Interviewer: What chemical problem does this site pose?

Designer: A binder has to fit a helical surface that mixes greasy side chains with charged ones, which are costly to strip of water. The target is an ATP-cone domain-containing protein from Candidatus Woesebacteria. Nothing here is measured: structures and binding effects alike are computed.

Interviewer: The target sequence is: MTLAVLKRDGTTEDWDSEKVRRSIVSSGGTTEEGESITKLIEVWAHRFAENDVVKSVDVKAKVIELMKAVNSAFTTAYEEYQKVR

The starting minibinder is: ESVLLRIAKSLIEKYKKDDSKKAKEAVKILKKIAEELEKKGDNLSEKTFEDIADKLAIVLDLLAAAQ

Structure prediction before any mutation:
């Protein structure tokens, strides 16, 4: 079973939990935050997906929501990280 | 304090005064999650973590619908 991410430009990529974890840690999340939130996001994405597809914008919004709950400074760094990729 | 417990507590505080039906339901579930996490501590089995994550995912959907 393959979950895919639909990007804004209409292309898709395979779900990559490591990509999500790295984005959290690179933006200032702790190792534990990166690991735990990535696992939660993966569970959430499987429930939220339609036809095994989840939109990248929804994934990013959910990461921000969850990281705000544990680290209020994270949002600014994460938004800057997403711009430069 | 575990990351999931910190999430649950923060979401409870954020939505505790939201009068919507779905926010009230979400907060009830979050309180049960927080009680379970406080009793189990930081050393959750992988299965227990996944069960709690599934409940949190349901809560996240309820909160999205409340907005």
């Amino acid at each position: 079973m393959t979950l895919a991410v639909l990007k804004r430009d209409g292309t898709t990529e395979d779900w990559d939990s490591e990509k999500v974890r790295r984005s959290i840690v690179s933006s200032g999340g702790t190792t534990e935050e990166g690991e735990s939130i990535t696992k939660l996001i993966e569970v959430w994405a499987h429930r939220f997906a339609e036809n095994d597809v989840v939109k990248s914008v929804d994934v990013k919004a959910k990461v921000i929501e969850l990281m705000k709950a544990v680290n209020s400074a994270f949002t600014t760094a994460y938004e800057e990280y997403q711009k430069v990729r | 304090e575990s990351v999931l417990l910190r999430i649950a507590k923060s979401l409870i505080e954020k939505y505790k005064k939201d009068d919507s039906k779905k926010a009230k339901e979400a907060v009830k579930i979050l309180k049960k999650i927080a009680e379970e996490l406080e009793k189990k501590g930081d050393n959750l089995s992988e299965k227990t973590f996944e069960d709690i994550a599934d409940k949190l995912a349901i809560v996240l959907d309820l909160l999205a619908a409340a907005q």

How do they meet?

Designer: Binder helix 1 lies against target residues including E33, I37 and V70, and helix 3 against the target's L40, V43 and W44. Each mutant is made from the template, the best binder so far.

Interviewer: What does K16→E + I58→V do?

Designer: The pair is predicted to be harmless, and the template stays. Position 16 in helix 1 has no steady target contact either way. In helix 3, I58 rests on target R47, while the shorter valine only grazes R47 and F48, so that packing seems dispensable.

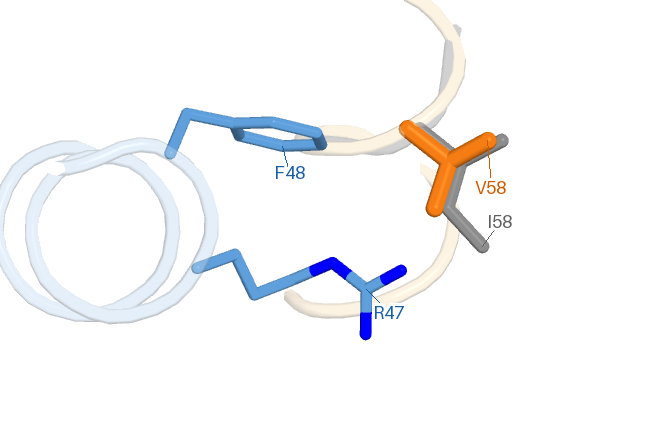
I58→V beside target R47 and F48, with the old side chain gray, the new one orange and target residues blue. These views use one predicted model apiece and draw its polar contacts as dashes; the description keeps to bonds found in a majority of the models.

Interviewer: And E50→Q?

Designer: Predicted binding is about the same, so it is not kept. This helix 3 glutamate has no stable partner, and glutamine merely brushes target V43.

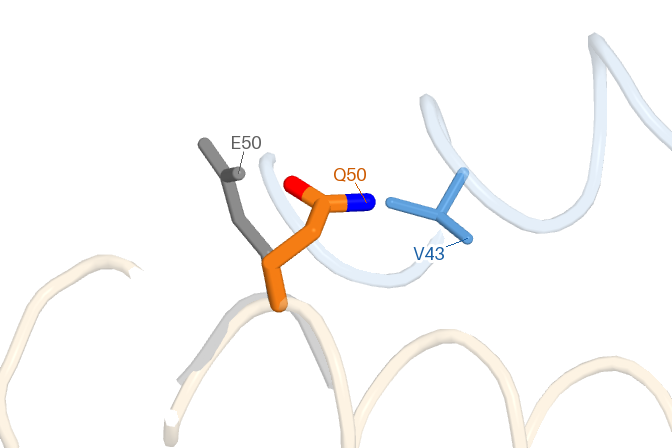
E50→Q beside target V43.

Interviewer: What about L4→E + L60→D?

Designer: The modelled interface deteriorates sharply. In helix 1, E4 presses on target L40, which leucine only skims. In helix 3, L60 covers target W44, K62 and L66; aspartate forms a salt bridge with K62 but sits near the target's like-charged E65, and other contacts with target W44 and R47 vanish. Charge on greasy surface is a likely cause, though either mutation could be responsible.

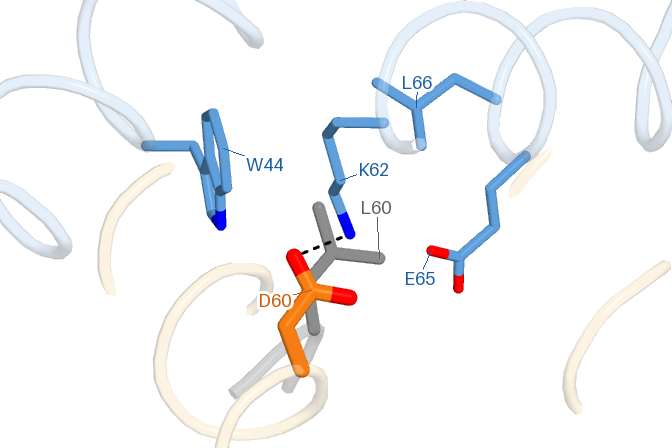
L60→D among target W44, K62, E65 and L66.

Interviewer: How does Y15→A + L60→R fare?

Designer: It is far less likely to bind, by the model. Helix 1 gives up a tyrosine that grazes target E65, and a charge replaces the leucine against target W44 and L66. The binder cannot be placed reliably, so its new contacts are unknown.

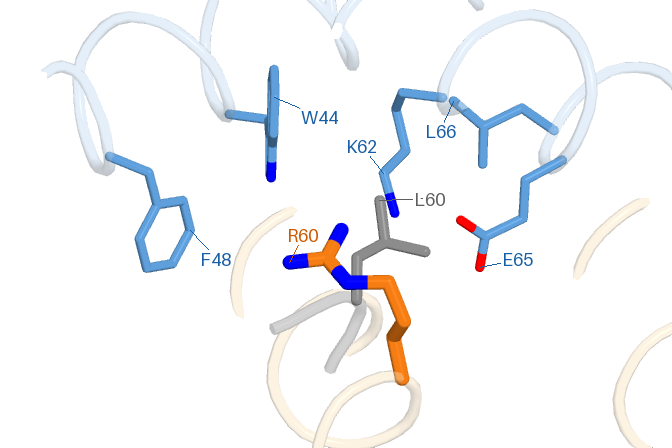
L60→R with target W44, F48, K62, E65 and L66.

Interviewer: And E35→R + D54→E?

Designer: The pair is predicted to boost binding, and this mutant becomes the template. Binder position 35, in helix 2, has no steady target contact before or after. In helix 3, D54's salt bridge to target R47 gives way to the longer glutamate lying on target V43. That reach may help, but neither mutation is isolated.

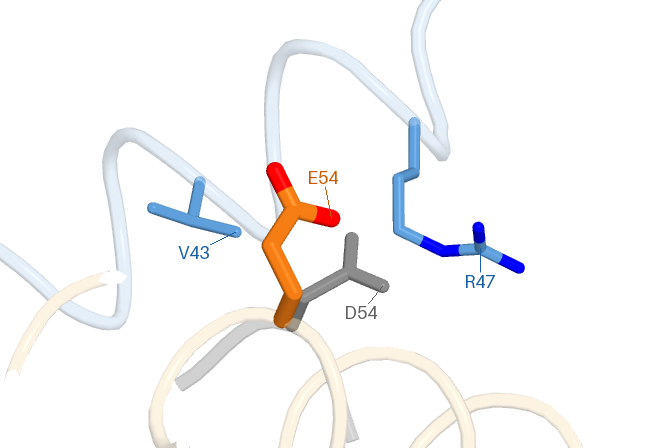
D54→E with target V43 and R47.

Interviewer: What does S2→T do?

Designer: It is predicted to be neutral and is left behind. Either residue at this loop position hardly reaches target E32.

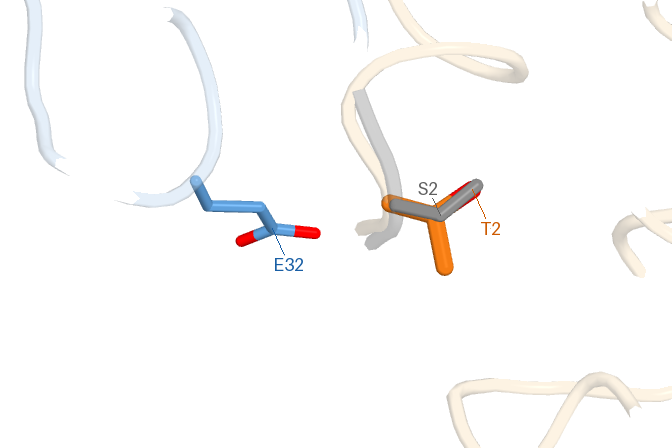
S2→T beside target E32.

Interviewer: What about F49→N + A57→K?

Designer: This is expected to be a much weaker binder. In the template's helix 3, F49 lies on target S36 and K39, and A57 on target W44. The mutant has no dependable placement; losing the ring, crowding a lysine into alanine's space, or both could explain that.

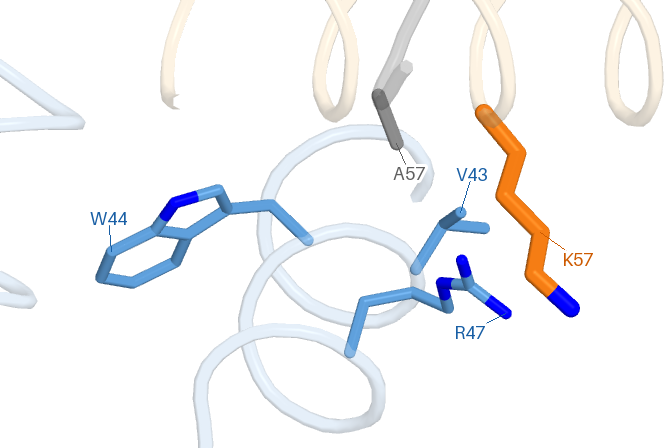
A57→K with target V43, W44 and R47.

Interviewer: And V3→T?

Designer: Expected binding hardly moves, so the template stands. Threonine, shaped like valine, keeps this helix 1 position against target E33, S36 and I37 and hydrogen-bonds to target E32. Elsewhere, gains with target L66 and W44 may offset binder R6's lost hydrogen bond to the backbone of target V70.

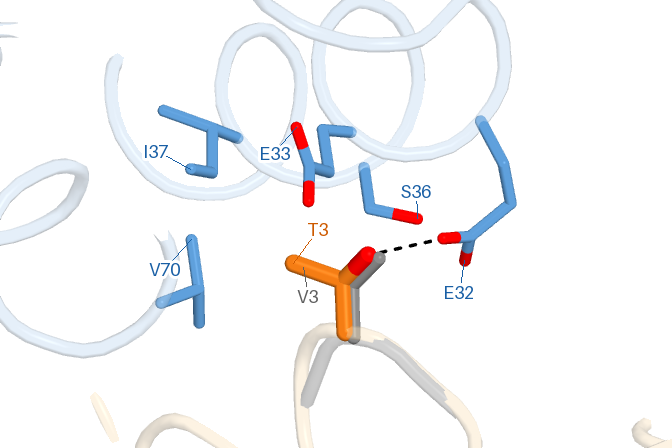
V3→T among target E32, E33, S36, I37 and V70.

Interviewer: How does I7→G fare?

Designer: It is predicted to be very harmful. I7, in helix 1, sits against target I37, and with glycine no convincing complex emerges. Removing the side chain probably leaves a hole, and glycine may also loosen the helix.

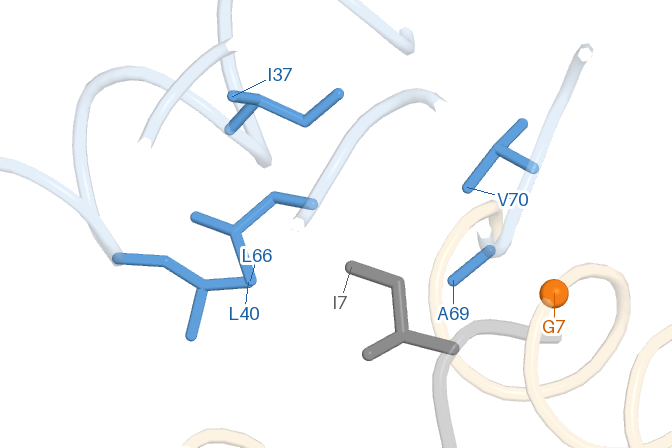
I7→G among target I37, L40, L66, A69 and V70.

Interviewer: What about L4→F?

Designer: The modelled interface improves, and F4 joins the template. Where leucine only skims target L40, the ring settles on both S36 and L40, plausibly filling spare room. Binder E50 gains a salt bridge to target K39 and binder L60 reaches target L40, although R6 loses its hydrogen bond to target V70.

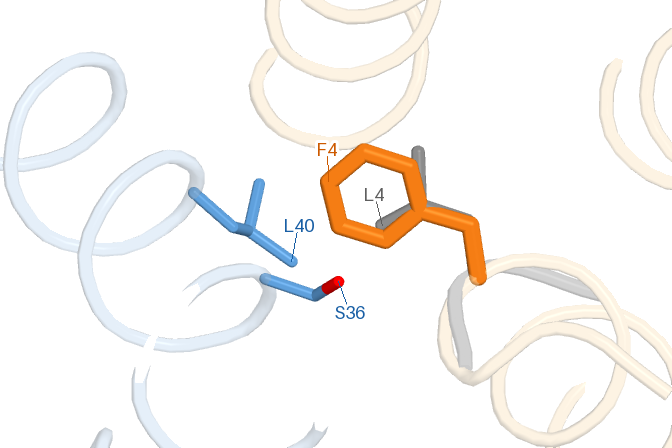
L4→F with target S36 and L40.

Interviewer: And A53→V?

Designer: It is predicted to diminish binding. In helix 3, alanine meets target K39, and valine adds L40 and V43. However, binder V3, F49 and E50 each lose a contact, which suggests the extra bulk pushes the partners apart.

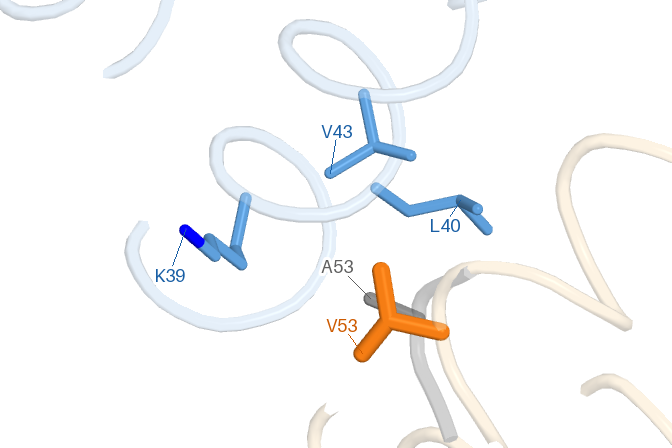
A53→V with target K39, L40 and V43.

Interviewer: What does E54→V do?

Designer: The modelled interface holds level, and E54 stays. Both side chains lie on target V43, so the charge appears unnecessary.

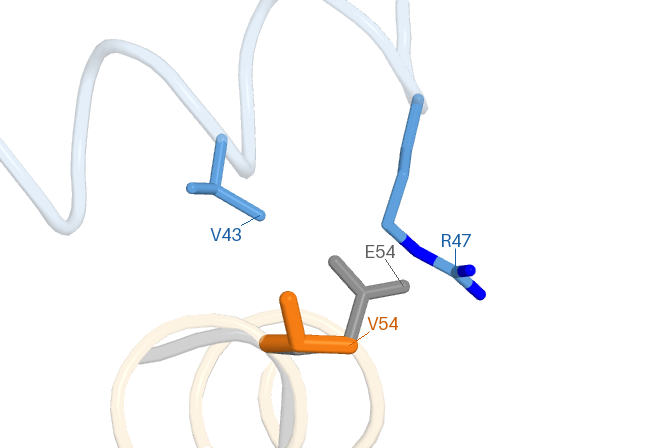
E54→V with target V43 and R47.

Interviewer: And F4→D?

Designer: By the model, binding becomes far less likely. The ring's packing against target S36 and L40 shrinks to a glancing touch on S36, and binder V3 loses its backbone hydrogen bond to target E32. A short, charged side chain seems poor cover for this patch.

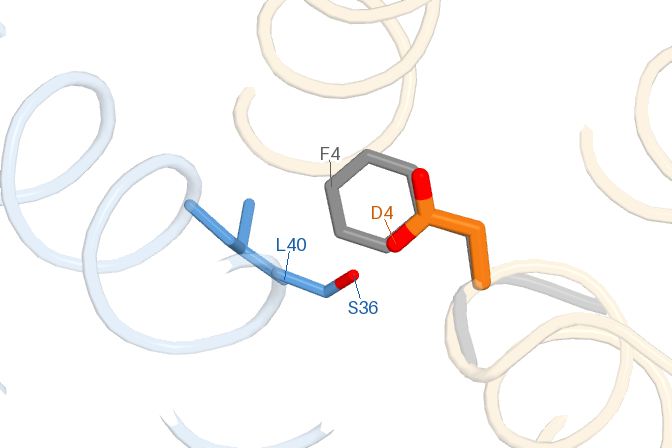
F4→D with target S36 and L40.

Interviewer: What about F49→Y + A57→P?

Designer: A weaker binder is expected. Tyrosine only brushes target S36 and K39, where phenylalanine sits closely. Proline adds target L40 to alanine's contacts with V43 and W44, but binder L60 comes away from L40 and W44. Proline may distort helix 3, though this pair alone cannot show that.

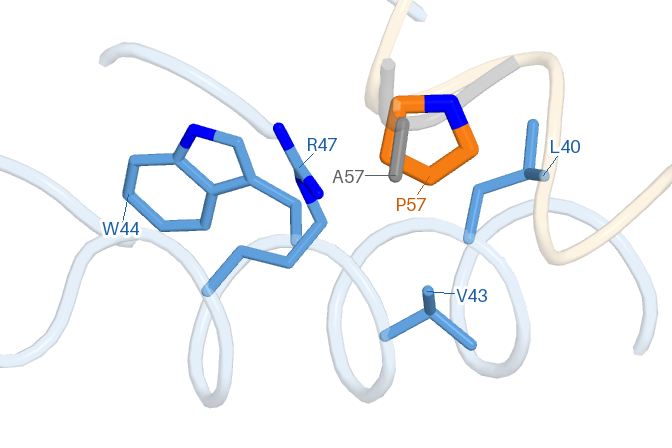
A57→P with target L40, V43, W44 and R47.

Interviewer: And F49→Y alone?

Designer: It is predicted to be harmless, leaving the template unchanged. Packing against target S36 and K39 is exchanged for a hydrogen bond to S36. That points to proline, alone or in combination, as the previous mutant's problem.

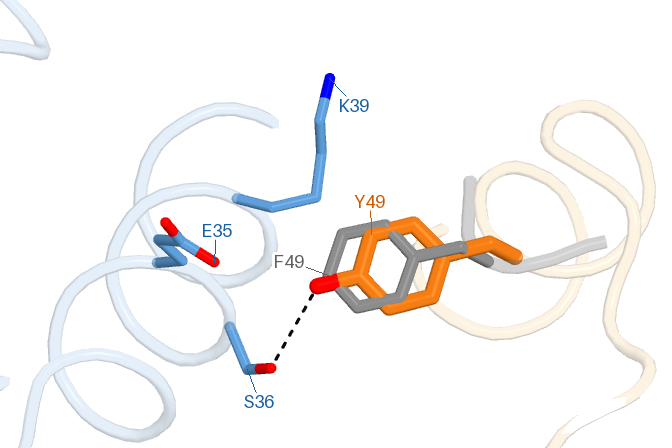
F49→Y with target E35, S36 and K39.

Interviewer: How does E54→Y fare?

Designer: It is about as likely to bind, by the model, and is not adopted. Tyrosine rests on target V43 just as glutamate and valine do. Binder R6 regains its hydrogen bond to target V70 without evident benefit.

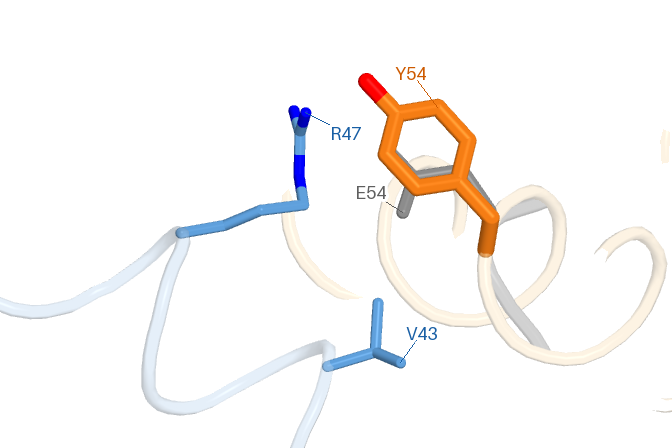
E54→Y with target V43 and R47.

Interviewer: What does I7→L do?

Designer: This mutant is expected to be a stronger binder and becomes the template. Isoleucine by now only grazes target I37, L40, L66 and V70, whereas leucine nestles against L66 and V70. Binder V3 and R6 also gain contacts with V70. The two side chains are the same size, so the position of the branch probably matters.

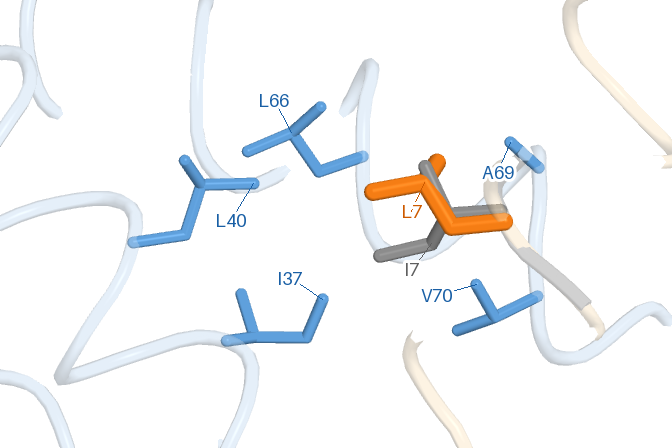
I7→L among target I37, L40, L66, A69 and V70.

Interviewer: And L60→F?

Designer: The modelled interface deteriorates. The ring keeps leucine's contacts with target L40, W44 and L66 and adds K62, but binder A57 loses its hold on W44. Phenylalanine may be too bulky here.

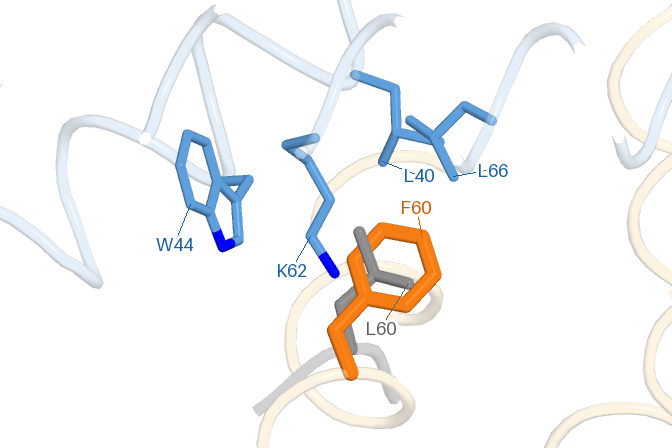
L60→F among target L40, W44, K62 and L66.

Interviewer: What about F4→Y + D61→W?

Designer: Together they are predicted to be harmful. Tyrosine stays on target S36 and L40 and adds a hydrogen bond to the S36 backbone. In helix 3, tryptophan trades D61's salt bridge with target R47 for contact with target F48. The lost bridge may be the cost, but the two effects cannot be separated.

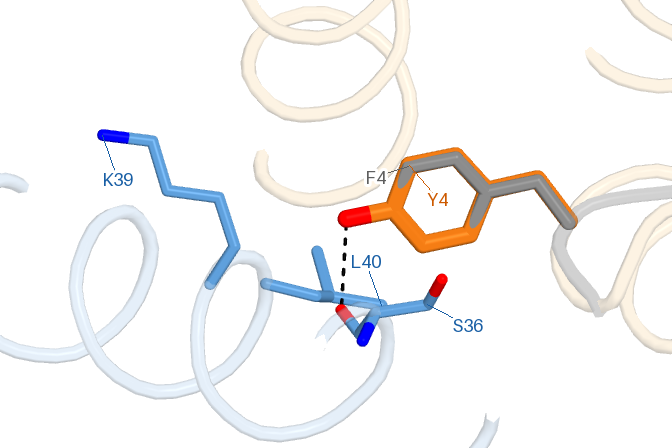
F4→Y with target S36, K39 and L40.

Interviewer: Which design is best overall?

Designer: The one carrying L4→F + I7→L + E35→R + D54→E. It is far more likely to bind than the start, by the model, and its interface is confidently predicted. Its sequence is: ESVFLRLAKSLIEKYKKDDSKKAKEAVKILKKIARELEKKGDNLSEKTFEDIAEKLAIVLDLLAAAQ

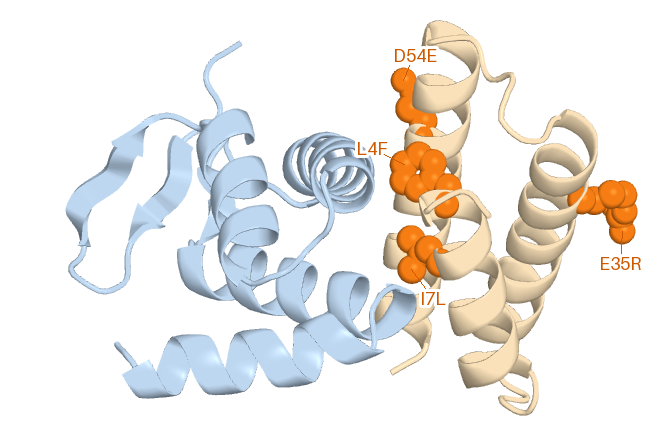
The final complex, with the target pale blue, the binder pale orange and side chains that differ from the start as orange spheres.

Interviewer: So what does this target want from a binder?

Designer: The predictions favor well-fitted hydrophobic side chains on two helices. In helix 1, that means phenylalanine at 4 over target S36 and L40, and leucine at 7 against target L66 and V70, with valine or threonine at 3. In helix 3, it means leucine at 60 against target L40, W44 and L66, small alanines at 53 and 57, and probably an aromatic ring at 49.

Around that core, binder R6, E50 and D61 form modelled salt bridges with target E33, K39 and R47 respectively, though their separate worth is unclear. Position 54 accepts varied side chains that reach target V43. The predictions argue against aspartate at 4, glycine at 7 and extra bulk at 53 or 60. Less certainly, because the evidence comes from paired mutations, they also disfavor charge at 60 and lysine or proline at 57.